The target is a terminase from Bacillota, possibly a single domain of it.

Target sequence: MAVTKVTKAAVKRTTIRDMKSLGTYKKEYDRIIEIYAELVEQYAILNERFASEGYQYEVSTADGSTKKAPIVATLESLRKDILAYTDRLCLNPKTIDGIKIEKKKTSALAAALSGLE

Starting minibinder sequence: SDEEFVKSLIELAKELKKLLKKGERLEMGKAVKKYAEKFADDPNVAVRFWFPVNEIIAYLVKLLQ

A model of the two together, with the target as the first chain:
């Protein structure tokens, strides 16, 4: 059973709602919103998979060495793409409280984690 | 509230650090999924939860390797 109910449809609905609330929604964005929602769904799915597999950051190569697991590289790429799409949808400039709160929480979290050394 | 959310993430980070030190990686996954249940109906879960959690895990793995 999936722990979160993040689906492409749910993300699309919320994104359109948020854009309409901010007065930035236009029909021309529908294709971009679709891609964004798909990326968010995949990011959630892969994060749940990564957790279920015990956060294996490295895998063995055929020659016996180790490298970064493909899922880690994919998650990094998805994160970058998701952020780029939030910019293109004009969601970053204080248009979604969640994004604004997330940047603030990331800074506080980085400070707290620094103390964990 | 947002303050409670940040407090929850810090507590999760401390729990994950303890588990990673013990090598209990499957238990780390269980702990993260338990916290994720708080966002089961939140369509913004990627930004609000998974972004910071992914950063916590990446940081702890680098710190403790």
């Amino acid at each position: 059973m999936a722990v979160t109910k993040v689906t492409k449809a749910a993300v699309k609905r919320t994104t359109i709602r948020d854009m309409k609330s901010l007065g930035t929604y236009k029909k021309e964005y529908d294709r971009i919103i679709e891609i964004y929602a798909e990326l968010v769904e995949q990011y959630a799915i892969l994060n749940e998979r990564f957790a279920s597999e015990g956060y294996q950051y490295e895998v063995s190569t055929a020659d016996g060495s180790t490298k970064k697991a493909p899922i880690v590289a994919t998650l990094e790429s998805l994160r970058k793409d998701i952020l780029a799409y939030t910019d293109r949808l004009c969601l970053n400039p204080k248009t979604i409280d969640g994004i604004k709160i997330e940047k603030k929480k990331t800074s506080a979290l980085a400070a707290a984690l620094s103390g964990l050394e | 509230s947002d303050e409670e959310f940040v407090k929850s993430l810090i507590e999760l980070a401390k729990e994950l650090k303890k588990l990673l030190k013990k090598g209990e990686r499957l238990e780390m996954g269980k702990a993260v999924k338990k916290y994720a249940e708080k966002f089961a109906d939140d369509p913004n879960v990627a930004v609000r939860f998974w972004f910071p959690v992914n950063e916590i895990i990446a940081y702890l793995v680098k710190l403790l390797q």

All structures and effects described here come from computer prediction, and none has been confirmed by experiment.

Q: What does M28Y do in the binder's second helix?

A: Predicted affinity decreases relative to the starting design, which remains the incumbent. Tyr28 rests on target Tyr55 as methionine did, but the binder shifts, and its Lys33 loses a hydrogen bond to target Ser52. The rigid ring may be harder to accommodate than a flexible chain.

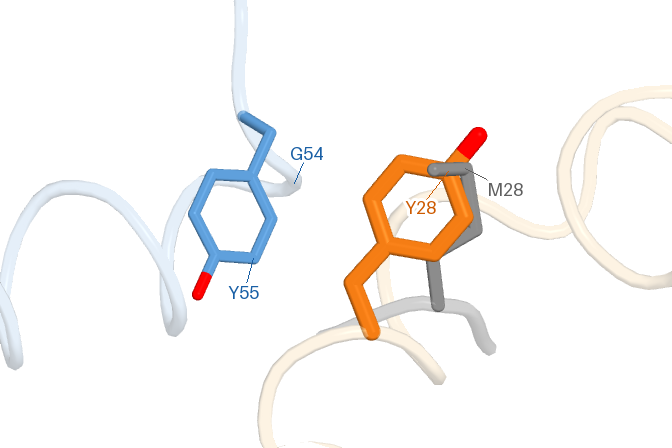
M28Y beside target Gly54 and Tyr55, with the old side chain in gray, the new one in orange and target residues in blue. These views use one predicted model apiece and draw its polar contacts as dashes; some don't hold up in repeat predictions, and the text doesn't count them.

Q: How about F5Q in the first helix, G29I in the second and A40S in a loop?

A: The predicted effect is strongly negative, and no reliable binding pose emerges. In the incumbent, Phe5 grazes target Lys105, Gly29 lies close to target Ala51 and Tyr55, and Ala40 makes a backbone hydrogen bond with target Lys5. Isoleucine could crowd the space that glycine leaves, but the three mutations cannot be separated.

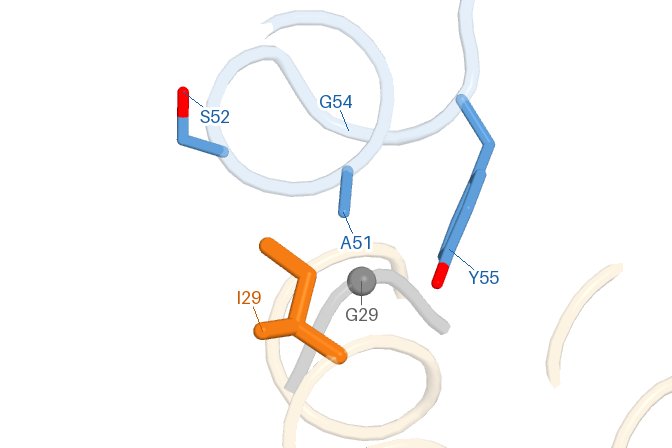
G29I with target Ala51, Ser52, Gly54 and Tyr55.

Q: What happens with V45N in the third helix?

A: Predicted affinity is about unchanged, so the incumbent stays. Val45 packs against target Val6, while the polar asparagine finds no lasting partner. That small hydrophobic contact appears dispensable.

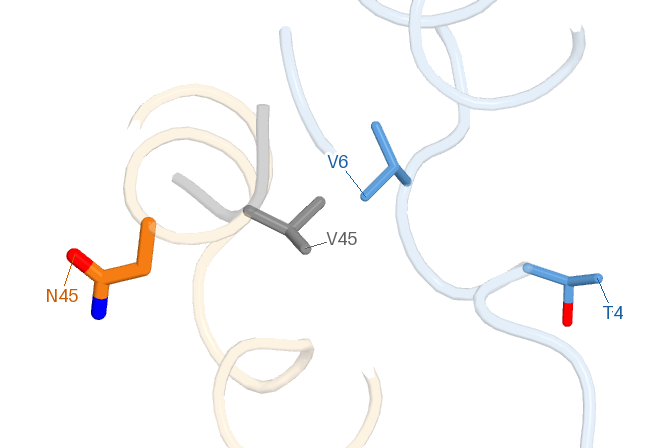
V45N near target Thr4 and Val6.

Q: What if E37L in the second helix joins I56H and L60F in the third?

A: The combination is computed to be highly unfavorable, leaving no trustworthy pose. Originally, Glu37 touches target Val3, Ile56 packs against target Leu109 and Leu113, and Leu60 brushes target Leu116. A polar histidine seems a poor match for those leucines, though the other mutations may contribute.

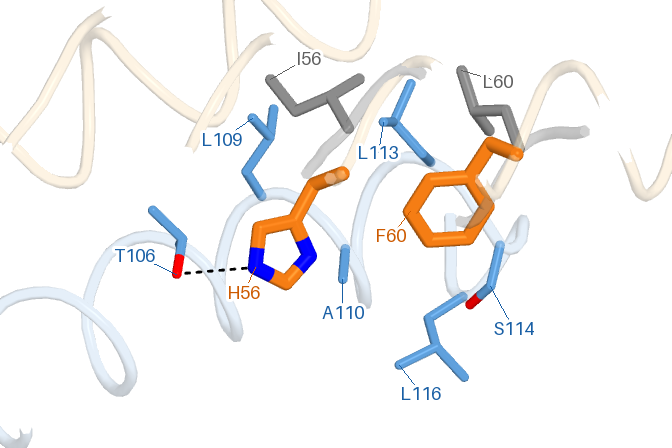
I56H and L60F with target Leu109, Leu113, Leu116 and their neighbors.

Q: How do F5L, E37R and E55M, one in each helix, fare together?

A: They are predicted to be harmless, but are not kept. Leu5 grazes target Lys105 as phenylalanine did, and Arg37 lets go of target Val3. Uncharged Met55 gives up the salt bridge to target Arg79, which suggests that this charge pair is not essential.

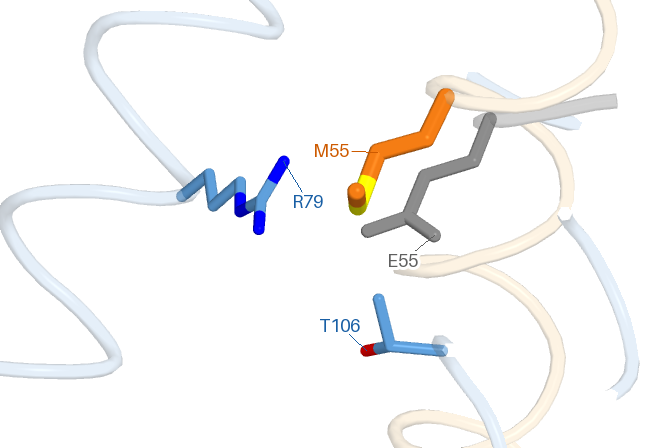
E55M with target Arg79 and Thr106.

Q: And V45Y, F51L and E55W, all in the third helix?

A: Predicted affinity hardly moves, and the incumbent stands. Tyr45 loses target Val6, and Trp55 only skims target Arg79. Leu51 keeps target Tyr43 and Arg79 but trades Ile82 and Leu83 for Ile99. Binder Asn44 gains a hydrogen bond to target Asp18, so gains may be offsetting losses.

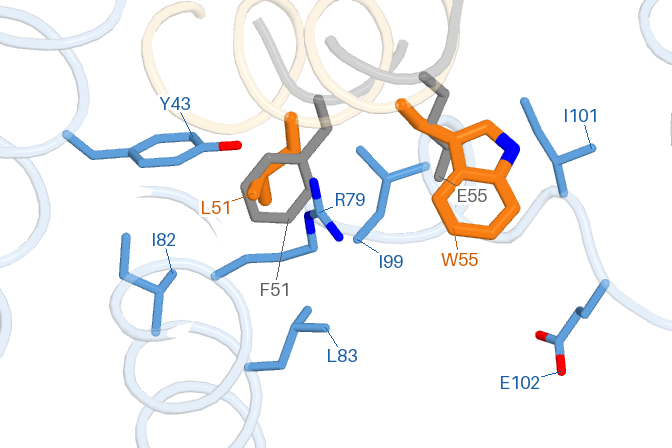
F51L and E55W among target residues including Tyr43, Arg79, Ile82, Leu83 and Ile99.

Q: What comes of P43E, at the start of the third helix?

A: The predicted effect is neutral, and the mutation is set aside. Glu43 retains proline's contact with target Thr14 and adds a salt bridge to target Arg17. Pairing charges means stripping water from both, which may cancel the benefit.

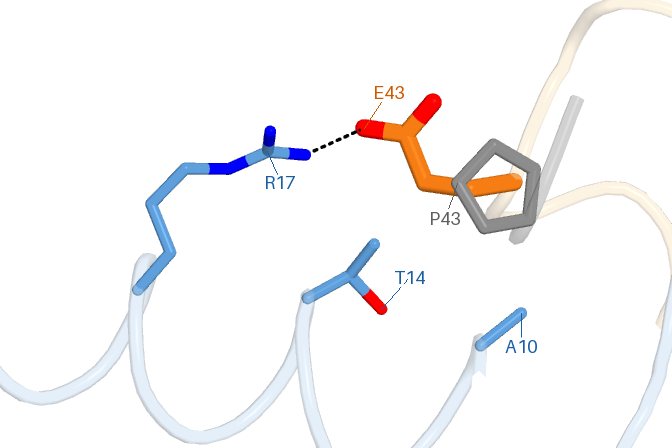
P43E with target Ala10, Thr14 and Arg17.

Q: What does F51M do in the third helix?

A: Predicted affinity increases, and this mutant becomes the incumbent. Met51 packs against the same target residues as phenylalanine: Tyr43, Arg79, Ile82 and Leu83. The contacts alone do not explain the gain, but a flexible hydrophobic chain may settle into this largely greasy patch better than a flat ring.

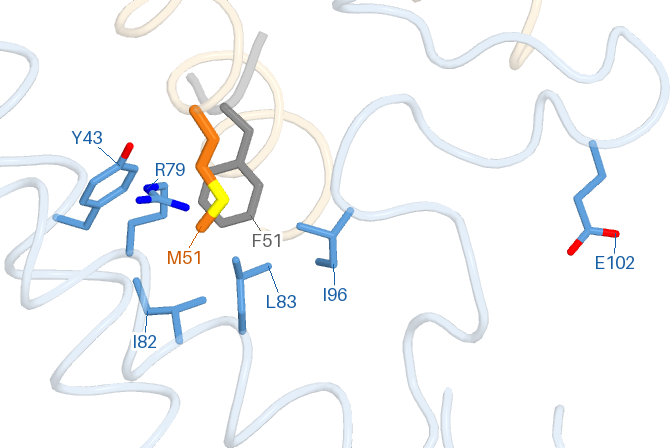
F51M among target residues including Tyr43, Arg79, Ile82 and Leu83.

Q: What about F5A in the first helix?

A: It is expected to reduce affinity sharply. In the new incumbent, Phe5 packs on target Ala108, whereas alanine makes no lasting contact. Binder Val32 and Lys33 also lose their holds on target Tyr55 and Ser52, respectively. Since leucine was tolerated in an earlier combination, hydrophobic bulk may matter more here than aromaticity.

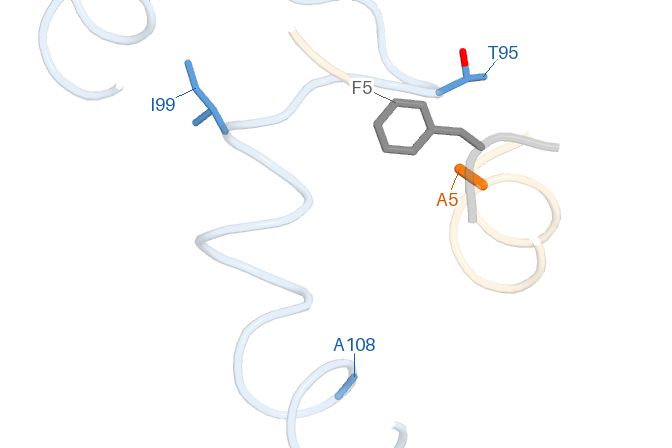
F5A with target Thr95, Ile99 and Ala108.

Q: How does L26T, in the second helix, compare?

A: It is computed to be neutral and is not carried forward. Leu26 only brushes target Ser52, Glu53 and Gly54, and the shorter threonine has no steady contact. Leucine seems to offer little at this polar edge.

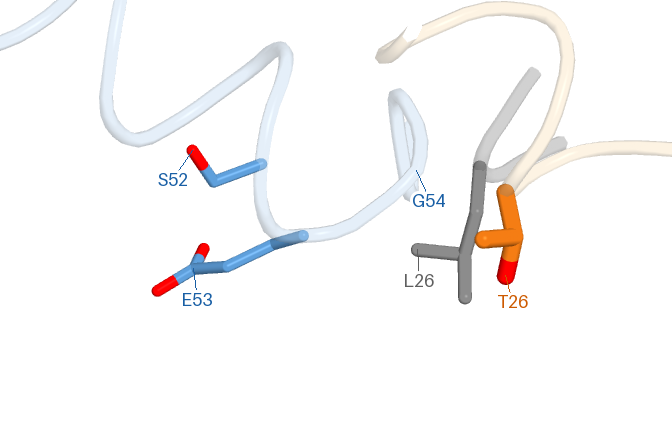
L26T near target Ser52, Glu53 and Gly54.

Q: What is the effect of E3I in the first helix?

A: Predicted affinity stays level, and the incumbent is retained. Neither side chain holds a contact with the target, so the added hydrophobic surface apparently has nothing to cover.

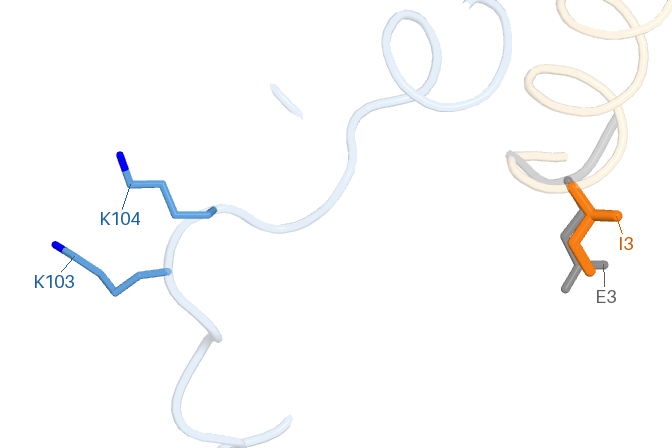
E3I with target Lys103 and Lys104.

Q: What happens when E24K in a loop accompanies L26K and V32S in the second helix?

A: The predicted effect is positive, and all three mutations join F51M in the incumbent. Ser32 stays against target Tyr55 and adds a hydrogen bond that valine cannot make. Lys26 skims target Ser52 and Gly54, position 24 remains out of contact, and binder Asn54 gains packing on target Phe50. The hydrogen bond may help, as may positive charge near target Glu53, but no mutation is tested alone.

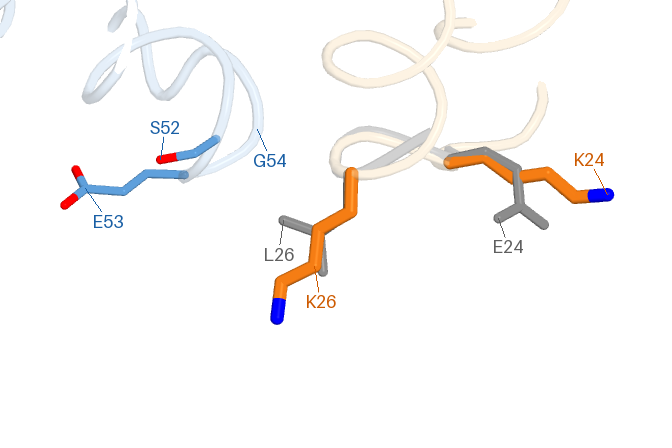
L26K and E24K near target Ser52, Glu53 and Gly54.

Q: What does the charge reversal K17E do in the first helix?

A: It is predicted to be harmful. Both side chains pack on target Leu116, but only lysine hydrogen-bonds to its backbone. Glutamate cannot donate that bond, and its charge may be unwelcome beside target Glu117.

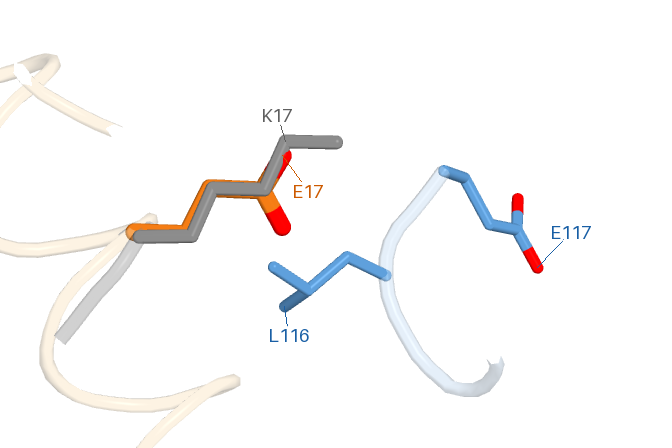
K17E with target Leu116 and Glu117.

Q: And A58E in the third helix?

A: Predicted affinity falls. Glu58 keeps alanine's contact with target Tyr57 but brings a negative charge close to target Glu76, and binder Asn54 loses target Phe50. Repulsion between the glutamates is a likely cause.

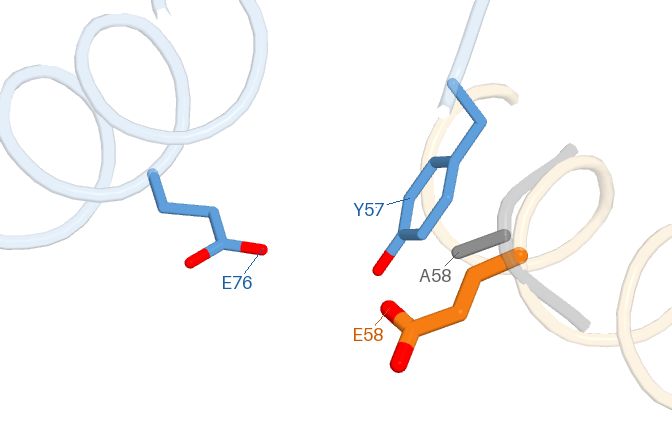
A58E with target Tyr57 and Glu76.

Q: How does L9F fare in the first helix?

A: This mutation is computed to be unfavorable. Leu9 packs on target Ala108, while phenylalanine forms no steady contact despite its size. The ring probably cannot adopt leucine's fit against the target helix.

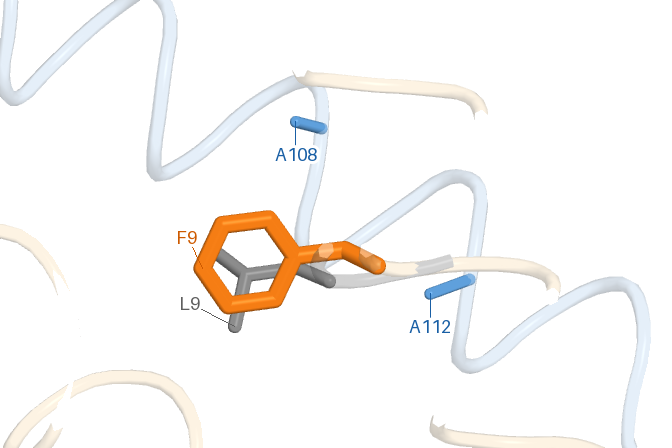
L9F with target Ala108 and Ala112.

Q: What about R25M in the second helix, D42E in a loop and L60F in the third helix?

A: Predicted affinity decreases steeply. Met25 still touches target Gly54 but lacks arginine's hydrogen bond to the backbone of target Tyr55. Glu42, like aspartate, pairs with target Arg17 while lying near target Asp18. Phe60 gives up leucine's packing on target Leu116 and merely grazes Leu113, and binder Val6 and Leu9 leave target Ala108. Positions 25 and 60 are both plausible causes.

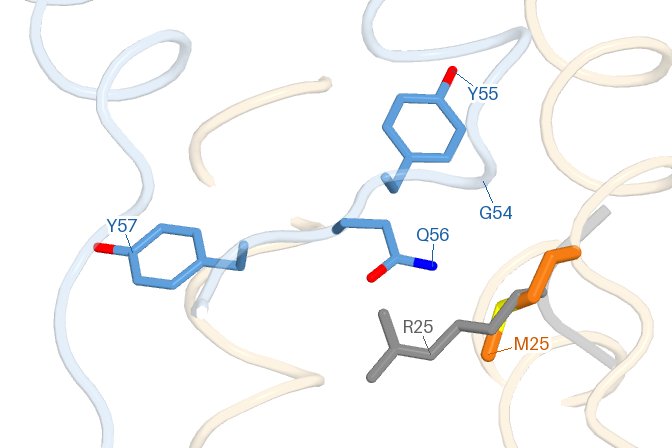
R25M with target Gly54, Tyr55, Gln56 and Tyr57.

Q: What does G29M do in the second helix?

A: The predicted effect is large and negative. Where glycine only skirted target Ala51 and Tyr55, methionine presses on Glu48 and Ala51. The pose shifts, and binder Val6, Leu9 and Ile10 lose their contacts with target Ala108 or Ala112. Consistent with the mutant containing G29I, there seems to be little room for a side chain.

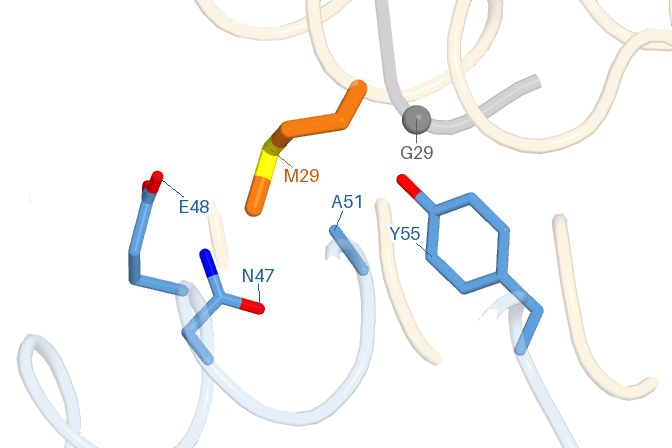
G29M with target Asn47, Glu48, Ala51 and Tyr55.

Q: What comes of P52D in the third helix?

A: It is expected to enhance affinity, and it joins the incumbent. Asp52 packs on target Leu109 as proline did, while binder Leu9 gains target Ala112 and binder Leu63 gains target Glu117. With no new salt bridge at position 52, the benefit may come from removing proline, which strains a helix and lacks a backbone hydrogen-bond donor.

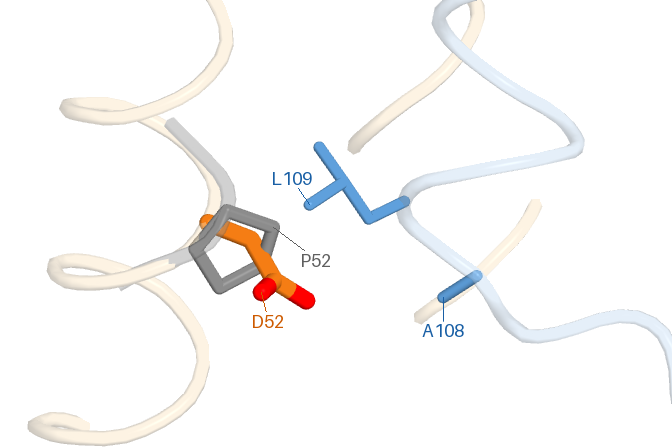
P52D with target Ala108 and Leu109.

Q: How do R25Y in the second helix, D41G in a loop and I56K in the third helix fare?

A: Together they are computed to be very unfavorable. Tyr25 packs on target Gly54 and Tyr55 without arginine's hydrogen bonds to their backbone. Gly41 forfeits a salt bridge to target Lys5, and Lys56 leaves target Leu109 for Thr106 and Ala110. The pose shifts, taking binder Phe5 and Val6 off target Ala108. Any of these losses could be responsible.

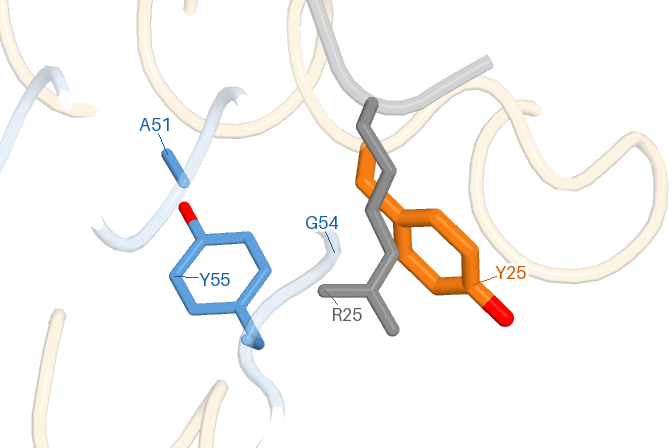
R25Y with target Ala51, Gly54 and Tyr55, with the old binder laid onto the new pose.

The best design carries E24K, L26K, V32S, F51M and P52D. Its predicted affinity is far above that of the start, and its interface is modelled with confidence.

Final sequence: SDEEFVKSLIELAKELKKLLKKGKRKEMGKASKKYAEKFADDPNVAVRFWMDVNEIIAYLVKLLQ

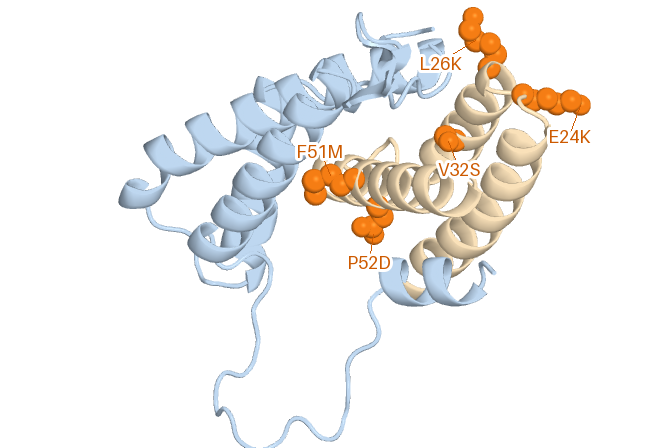
The whole final complex, with the target pale blue, the binder pale orange and side chains that differ from the start as orange spheres.

For this target, the predictions favor hydrophobic coverage of the stretch from Ala108 to Leu116. The binder supplies it with a bulky nonpolar residue at position 5, Leu9, Ile10, Ile56, Tyr59 and Leu60. They also favor methionine at binder position 51 against target Tyr43, Arg79, Ile82 and Leu83, and aspartate over proline next door at 52.

Around target Gly54 and Tyr55, the preferred binder has Met28, a tiny Gly29 and hydrogen-bonding side chains at Arg25 and Ser32, although the evidence for those last two comes only from combined mutations. Lysine is favored over glutamate at binder position 17, near the target's C-terminus. Binder positions 3, 43, 45 and 55 appear more forgiving.

The predictions argue against bulk at binder position 29, alanine at 5, aromatic replacements at 9 and 28, and negative charge at 58, near target Glu76. Less certainly, they also disfavor polar residues at 56 and phenylalanine at 60.